# Fitting a minibinder to ribose 5-phosphate isomerase

Burying a nonpolar surface helps two proteins associate, but polar groups buried alongside it must give up their water and find new partners. This site on ribose 5-phosphate isomerase from Eubacteriales poses that problem: a loop mixes aromatic and charged side chains, and the neighbouring helices intersperse isoleucines with hydroxyl and amide groups. All structures and binding outcomes here are computational predictions, not measurements.

Target sequence: MEERSYKFNKYEMIINIICTYKGISKSQLGNIIKDKECKYLLLLLLENYKCMDLQQMKVDLKISSNRSIRYNVKKAEERFFINKSFREKYFELEEIANQII

Starting minibinder, 94 residues: MWSKEDLEDIEEIDELGSEHTTFQAYYLINKVNTEKQLKRYEREAYRKLKKFEKLYKKVKNPELKESVRELAINAKNFHKQVKKAYRKRVAAQQ

The two are predicted to dock like this:
């Protein structure tokens, strides 16, 4: 086992923001995958802040592979371009994240 | 390699950091804006800031101590933000 570096980080902050937005606890984080809108909002925020933690995301979101994560990011981007209501929710969350991060 | 003391400190940093982020998110998402709410949030923001300051003094590992310092600065700035919002709300109701 190698040396570890520690930093309380942007990934954890965004997870907390999403959990608060949905009204769930962190223990319910695995249920985010059941809500595709929530999952897509989370993925877009992580992309925006360049803080994707692929290993932790597989655990937290119950996604089987890095390729599956990238596929879901693409789907989130497609929804962002097509769906006005989704875009507005994303911008609201982005504004909140900008004030916390 | 983290020592036992370092691992205990990491757990505390993670817990307080998560509580603080959730607290900030709740304030922003619910658009807290009444005088009574803002006063309660100002008090809680101050209490959280003091917890980070205490943790900063306690933690010895330099890498962990730097992480706590960053959280304390964030908590201090947030406390100032809520305090300013409270003062504005009080002034607007006079």
């Amino acid at each position: 086992m190698e040396e570890r570096s520690y930093k309380f980080n942007k990934y954890e902050m965004i997870i907390n923001i999403i959990c608060t937005y949905k009204g769930i606890s962190k223990s319910q984080l695995g249920n985010i995958i059941k809500d595709k809108e929530c999952k897509y909002l989370l993925l877009l925020l992580l992309e925006n802040y360049k803080c994707m933690d692929l290993q932790q995301m597989k655990v937290d979101l119950k996604i089987s592979s890095n390729r599956s994560i990238r596929y879901n990011v693409k789907k989130a981007e497609e929804r962002f371009f097509i769906n006005k209501s989704f875009r507005e929710k994303y911008f609201e969350l982005e504004e909140i994240a900008n004030q916390i991060i | 390699m983290w020592s036992k003391e370092d691992l205990e400190d990491i757990e505390e940093i993670d817990e307080l950091g998560s509580e603080h982020t959730t607290f900030q998110a709740y304030y922003l998402i619910n658009k807290v804006n009444t005088e009574k709410q803002l006063k309660r949030y100002e008090r809680e923001a101050y209490r959280k800031l003091k917890k980070f300051e205490k943790l900063y003094k306690k933690v010895k590992n330099p890498e962990l101590k730097e992480s706590v310092r960053e959280l304390a600065i964030n908590a201090k700035n947030f406390h100032k933000q809520v305090k300013k919002a409270y003062r504005k709300r009080v002034a607007a109701q006079q």

The binder's first helix runs from the target loop at Y6 to a helical patch around target T20, I96 and I100, while its third helix also meets both regions. Each design makes replacements in the running best, initially this starting sequence, and is compared with it. Residues belong to the binder unless marked as the target's.

## The helical patch and the aromatic loop

The first design combines I29V and S67A, and computed binding goes down. I29 rests against target T20, Y21 and I96, whereas the shorter valine reaches only target Y21. Alanine also lacks the hydroxyl that lets S67 hydrogen-bond to the backbone of target F8. Either loss could matter, and neither replacement is kept.

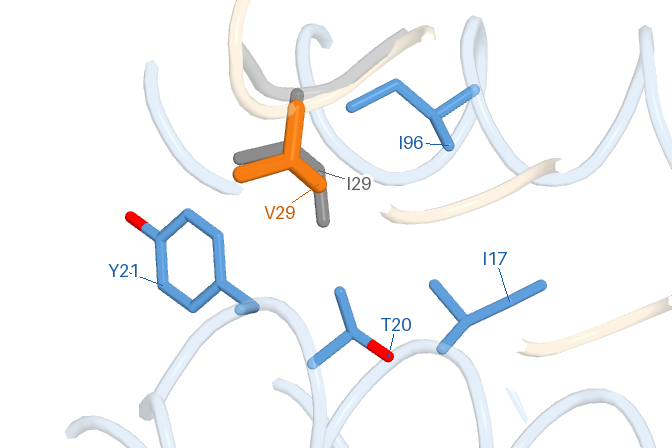
I29V near target I17, T20, Y21 and I96, with the old side chain gray, the new one orange and target residues blue. Each close-up shows one of several predicted models, with close polar atoms joined by dashes; a bond that most other predictions lack is treated as absent in the text.

With D14F and N74Q, the design is predicted to bind better. D14 touches and hydrogen-bonds to target Y6; phenylalanine gives up that bond but spreads across target Y6, K7, F8 and E12. Covering the loop with a ring, and removing a negative charge near target E12, plausibly helps. Meanwhile, Q74 only grazes target M13 and I100, losing the hydrogen bond from N74 to the latter's backbone, and I13, E63 and S67 shed some loop packing. The two effects cannot be separated, and both replacements enter the running best.

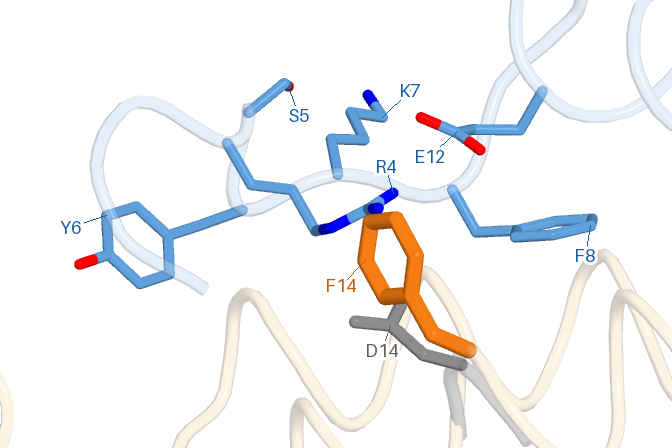
D14F beside target Y6, K7, F8 and E12.

Pairing F14L with L28M brings a large predicted loss. Leucine removes the flat ring from the target loop, and methionine puts a more flexible chain where L28 meets target I96, Q99 and I100. The model cannot place this binder reliably, so its contacts are unknown.

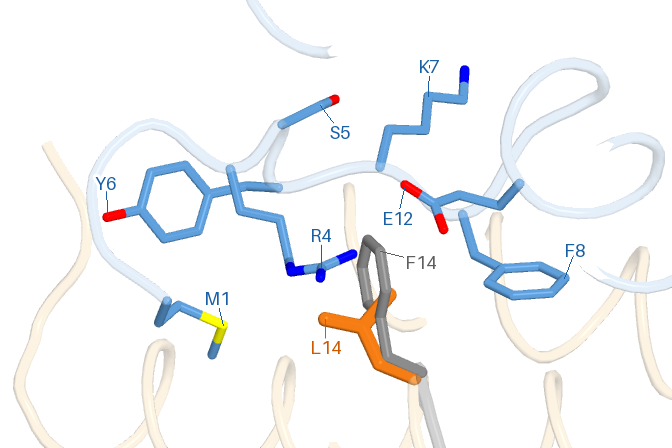
F14L laid onto the earlier design's pose, near target Y6, K7, F8 and E12.

T34E and E42A leave computed binding about the same. These positions, in a loop and the second helix, have no consistent target contact before or after, which probably explains why their charge matters little. The running best stands.

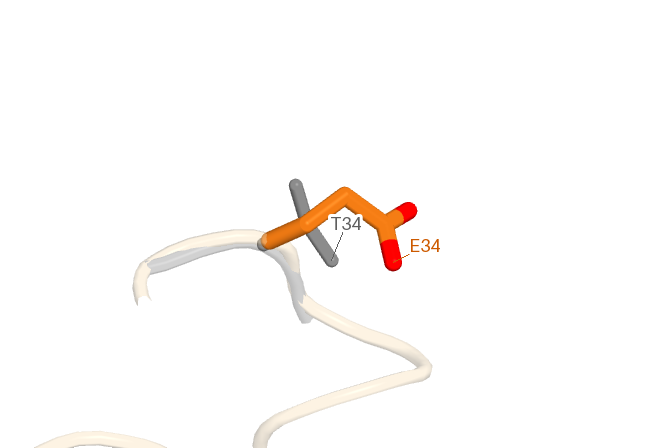
T34E, with no target residue close enough to be drawn.

For F14H with N77K, the predicted effect is strongly negative. Histidine still touches target F8 and E12, even hydrogen-bonding to the glutamate, but lets go of target Y6 and K7. Position 77, in the third helix, makes no lasting contact in either form. The likeliest reading is that the new bond cannot replace phenylalanine's broader coverage.

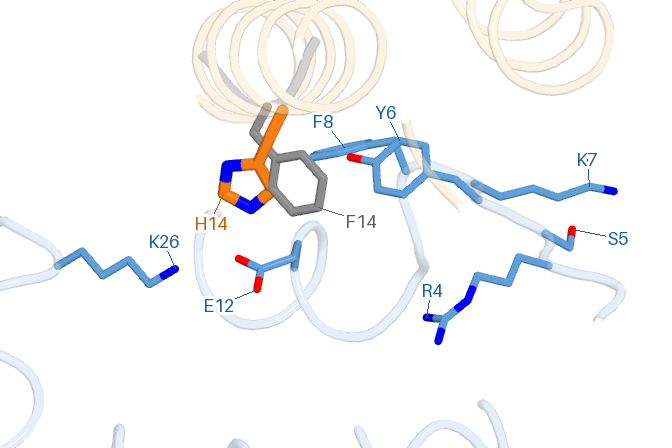
F14H among target Y6, K7, F8, E12 and K26.

The design carrying Q24Y and L28M is predicted to bind worse. Q24 touches only target I100, while tyrosine covers target I96, Q99 and I100 and hydrogen-bonds to the backbone of target I96. However, M28 retains only target I96 from leucine's footprint, and the hydrogen bond to target N16 passes from S18 to T22. Tyrosine may simply take over surface that its neighbour already covers well.

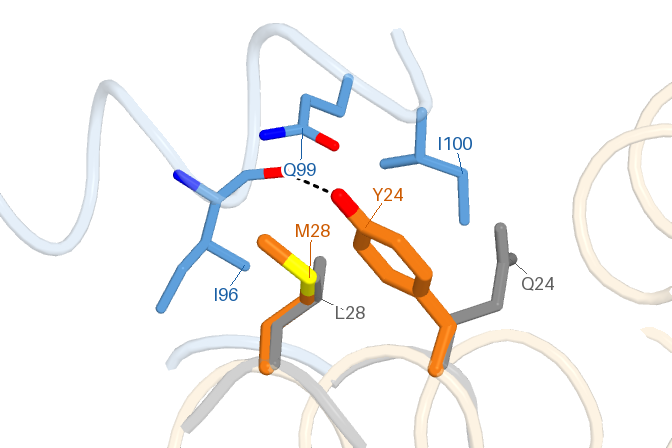
Q24Y and L28M beside target I96, Q99 and I100.

## Along the first helix and its flanks

Computed binding falls sharply with L28V and L64E. Valine is shorter than the leucine lying on the target's helical patch, and glutamate introduces a charge where L64, in the third helix, brushes target Y6. Lost reach or disturbed packing within the binder could be responsible, but no dependable pose emerges to distinguish them.

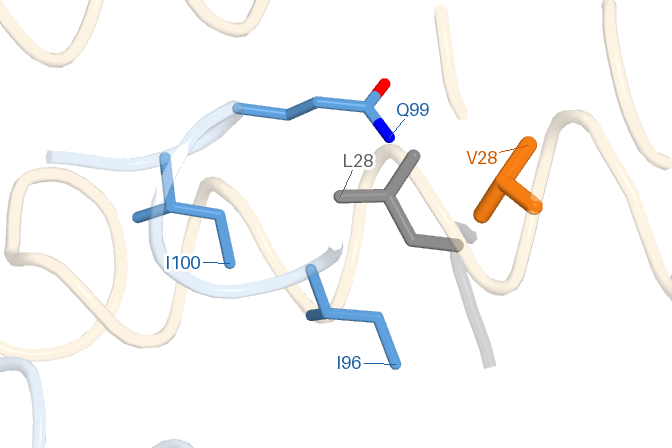
L28V superimposed on the earlier design's pose, with target I96, Q99 and I100.

I10F together with L64A gives a large predicted loss. Both original residues meet target Y6, I10 firmly and L64 lightly. Enlarging one side chain while shrinking another need not preserve the surface they form, although the uncertain placement leaves that explanation tentative.

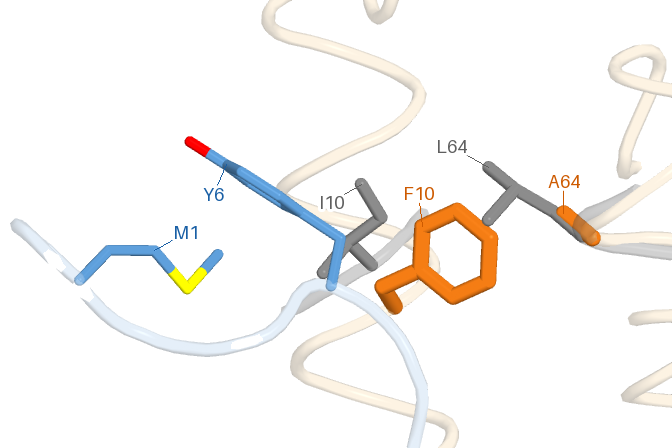
I10F and L64A laid onto the earlier design's pose, near target M1 and Y6.

Next come E11W and F14I, whose predicted effect is strongly negative. E11 has no stable target contact to lose, whereas F14 covers the target loop. Isoleucine is hydrophobic, but its branched shape may be a poor substitute for a ring. With no reliable pose, harm from the added tryptophan remains possible too.

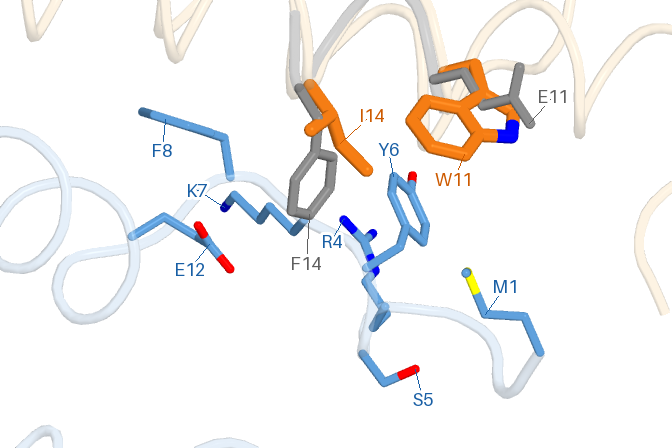
F14I and E11W near target Y6, K7, F8 and E12.

A design with F14W and A25L is predicted to bind much worse. Both replacements add bulk where contact already exists, at the target loop and where A25 meets target I17 and T20. Crowding is a reasonable inference, though the model settles on no clear arrangement.

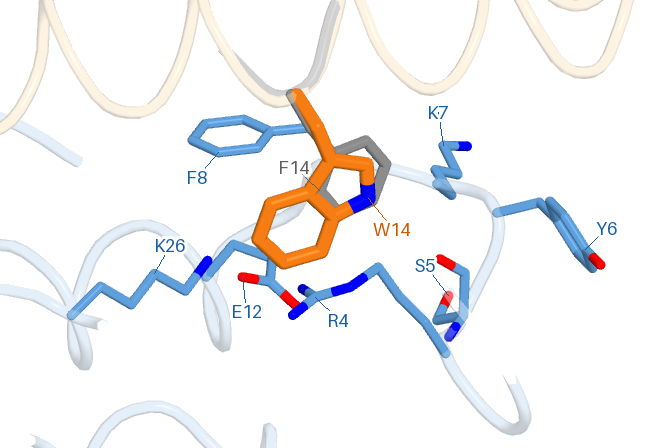
F14W overlaid on the earlier design's pose, beside target Y6, K7, F8 and E12.

When T22S accompanies A25L, computed binding goes down steeply. T22 only skims target N16 and T20, so losing its methyl group seems the milder change. The new contacts cannot be established, but another loss involving L25 suggests that there is little room around the alanine.

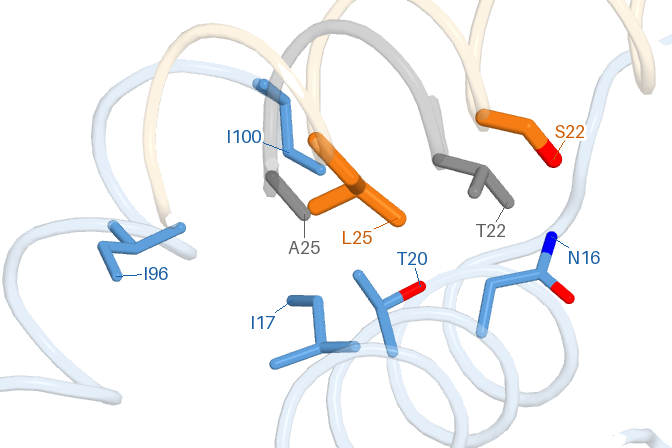
A25L and T22S near target N16, I17 and T20.

F14G and Q74D produce a large predicted loss. Glycine leaves only a faint touch on target Y6, aspartate loses glutamine's light contact with target M13 and I100, and the binder shifts position. Besides removing the ring, glycine may loosen the first helix.

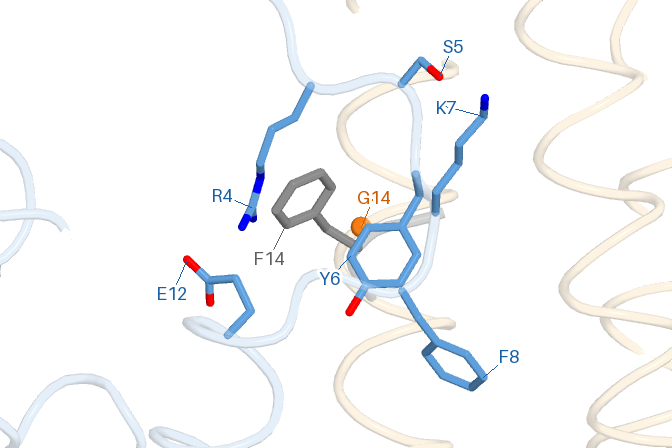
F14G beside target Y6, K7, F8 and E12.

The predicted effect of S18T with T22D is strongly negative. In the running best, S18 hydrogen-bonds to target N16; threonine merely brushes target F8 and N16, perhaps because its extra methyl group fits awkwardly. D22 turns a glancing contact with target T20 into a hydrogen bond, but partly burying a charge can cost more than such a bond returns.

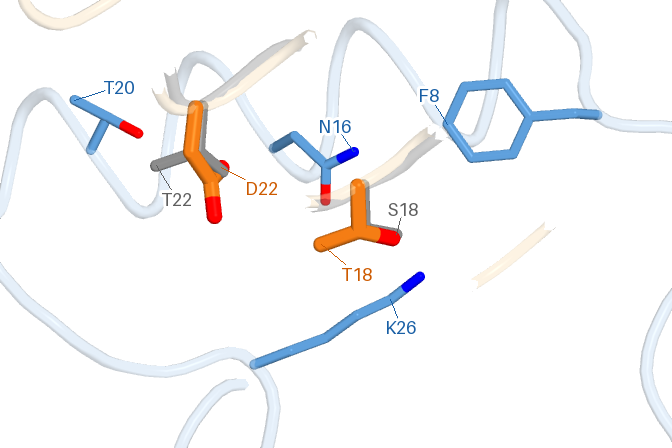
S18T and T22D with target F8, N16, T20 and K26.

With W2F and S18A, predicted binding is essentially unchanged. Phenylalanine preserves tryptophan's contact with target Y6. A18 trades the hydrogen bond to target N16 for packing against target F8, while A25 loses target I17. The serine's bond therefore appears dispensable in this setting. The running best still carries only D14F and N74Q.

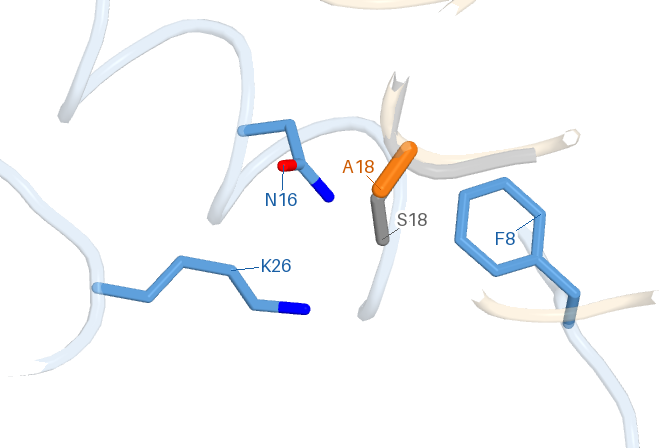
S18A near target F8, N16 and K26.

Combining E11I and F14T sends computed binding far down. Position 11 stays disengaged, and threonine reduces the ring's broad footprint to a slight contact with target F8. W2 and E63 now touch target S5, and E63 hydrogen-bonds to the backbone of target Y6, but these additions apparently cannot compensate.

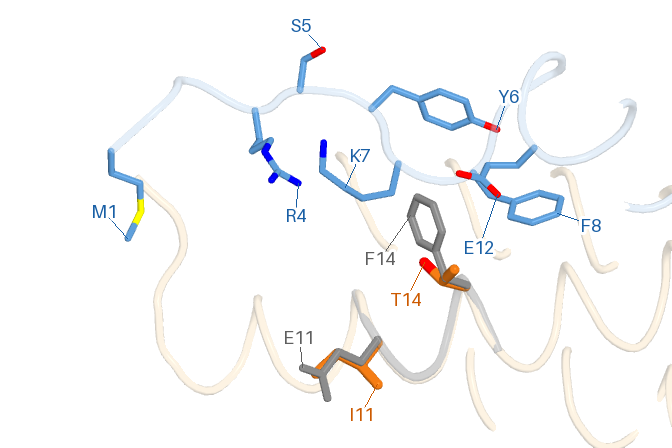
F14T and E11I near target S5, Y6, F8 and E12.

## Across the target's helices

The design with A25S and I29A is predicted to bind worse. Serine keeps target T20 but loses target I17. A29 gives up target T20 and Y21 and scarcely reaches target I96. As with valine earlier, shortening position 29 seems to sacrifice useful nonpolar contact, though neither design tests it alone.

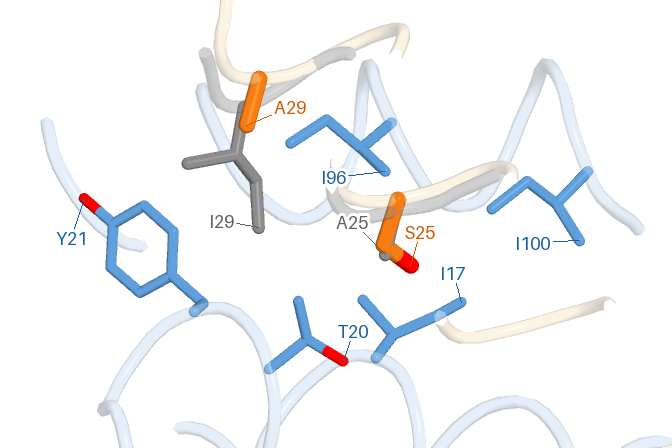
A25S and I29A beside target I17, T20, Y21 and I96.

L28F and S67N yield a predicted gain. Phenylalanine meets the same target residues as leucine, I96, Q99 and I100, and its larger face may cover them more fully. N67 settles against target K7, which serine only grazes. T21 also picks up target I17 as A25 releases it. Either replacement could supply the gain, and both join the running best.

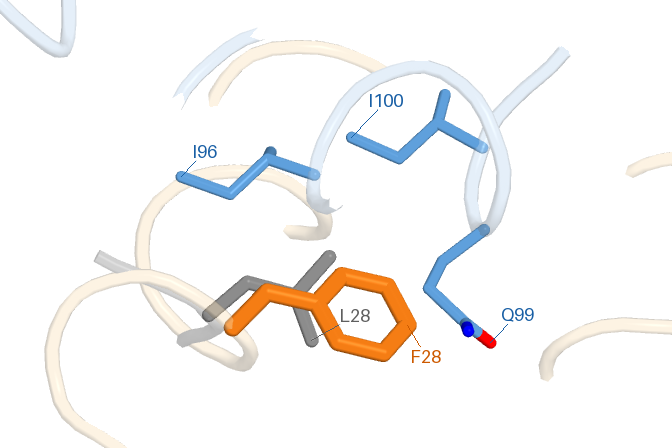
L28F beside target I96, Q99 and I100.

With S18N and E44K, computed binding drops steeply. S18 now hydrogen-bonds to target N16 and K26, while E44, in the second helix, has no persistent target contact. Asparagine may be too large for serine's place, but the pose is too uncertain to confirm this or to exclude an effect of the charge reversal. Neither is kept.

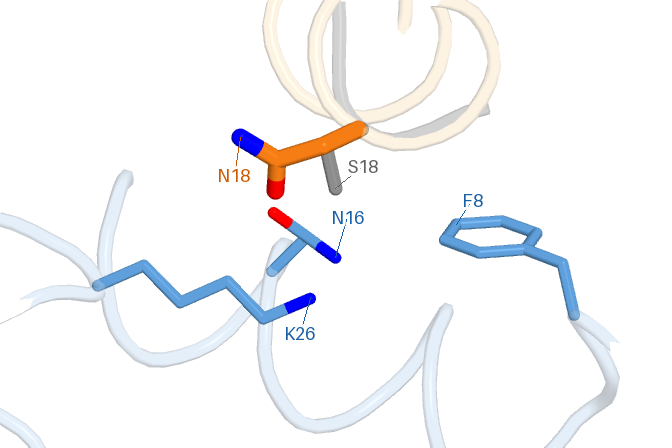
S18N laid onto the earlier design's pose, near target F8, N16 and K26.

## The whole interface

The best design overall carries D14F, L28F, S67N and N74Q. It is predicted to bind far better than the start, and its interface is modelled with confidence.

Final sequence: MWSKEDLEDIEEIFELGSEHTTFQAYYFINKVNTEKQLKRYEREAYRKLKKFEKLYKKVKNPELKENVRELAIQAKNFHKQVKKAYRKRVAAQQ

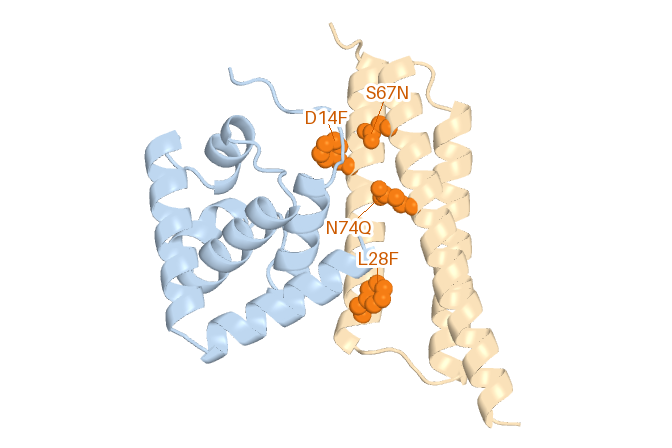
The final complex, with the target pale blue, the binder pale orange and side chains that differ from the start as orange spheres.

The predictions favor a helix with phenylalanine at two separated positions: F14 across target Y6, K7, F8 and E12, and F28 on target I96, Q99 and I100. Next to the latter, I29 has the nonpolar reach to meet target T20, Y21 and I96. Between the rings, small residues are favored: serine or alanine at 18, and alanine at 25. In support, W2 and I10 touch target Y6, T21 lies against target M13, N16 and I17, and L71 meets target F8. Target K7 gains packing from N67 and a salt bridge from E70.

Because replacements come in pairs, lessons about single positions remain inferences. Even so, the predictions argue against exchanging F14 for aliphatic, polar, tiny or larger residues, adding bulk at 18 or 25, putting methionine or valine at 28, or shortening I29. They favor well-fitted nonpolar coverage of both the loop and the helical patch over extra hydrogen bonds gained at its expense.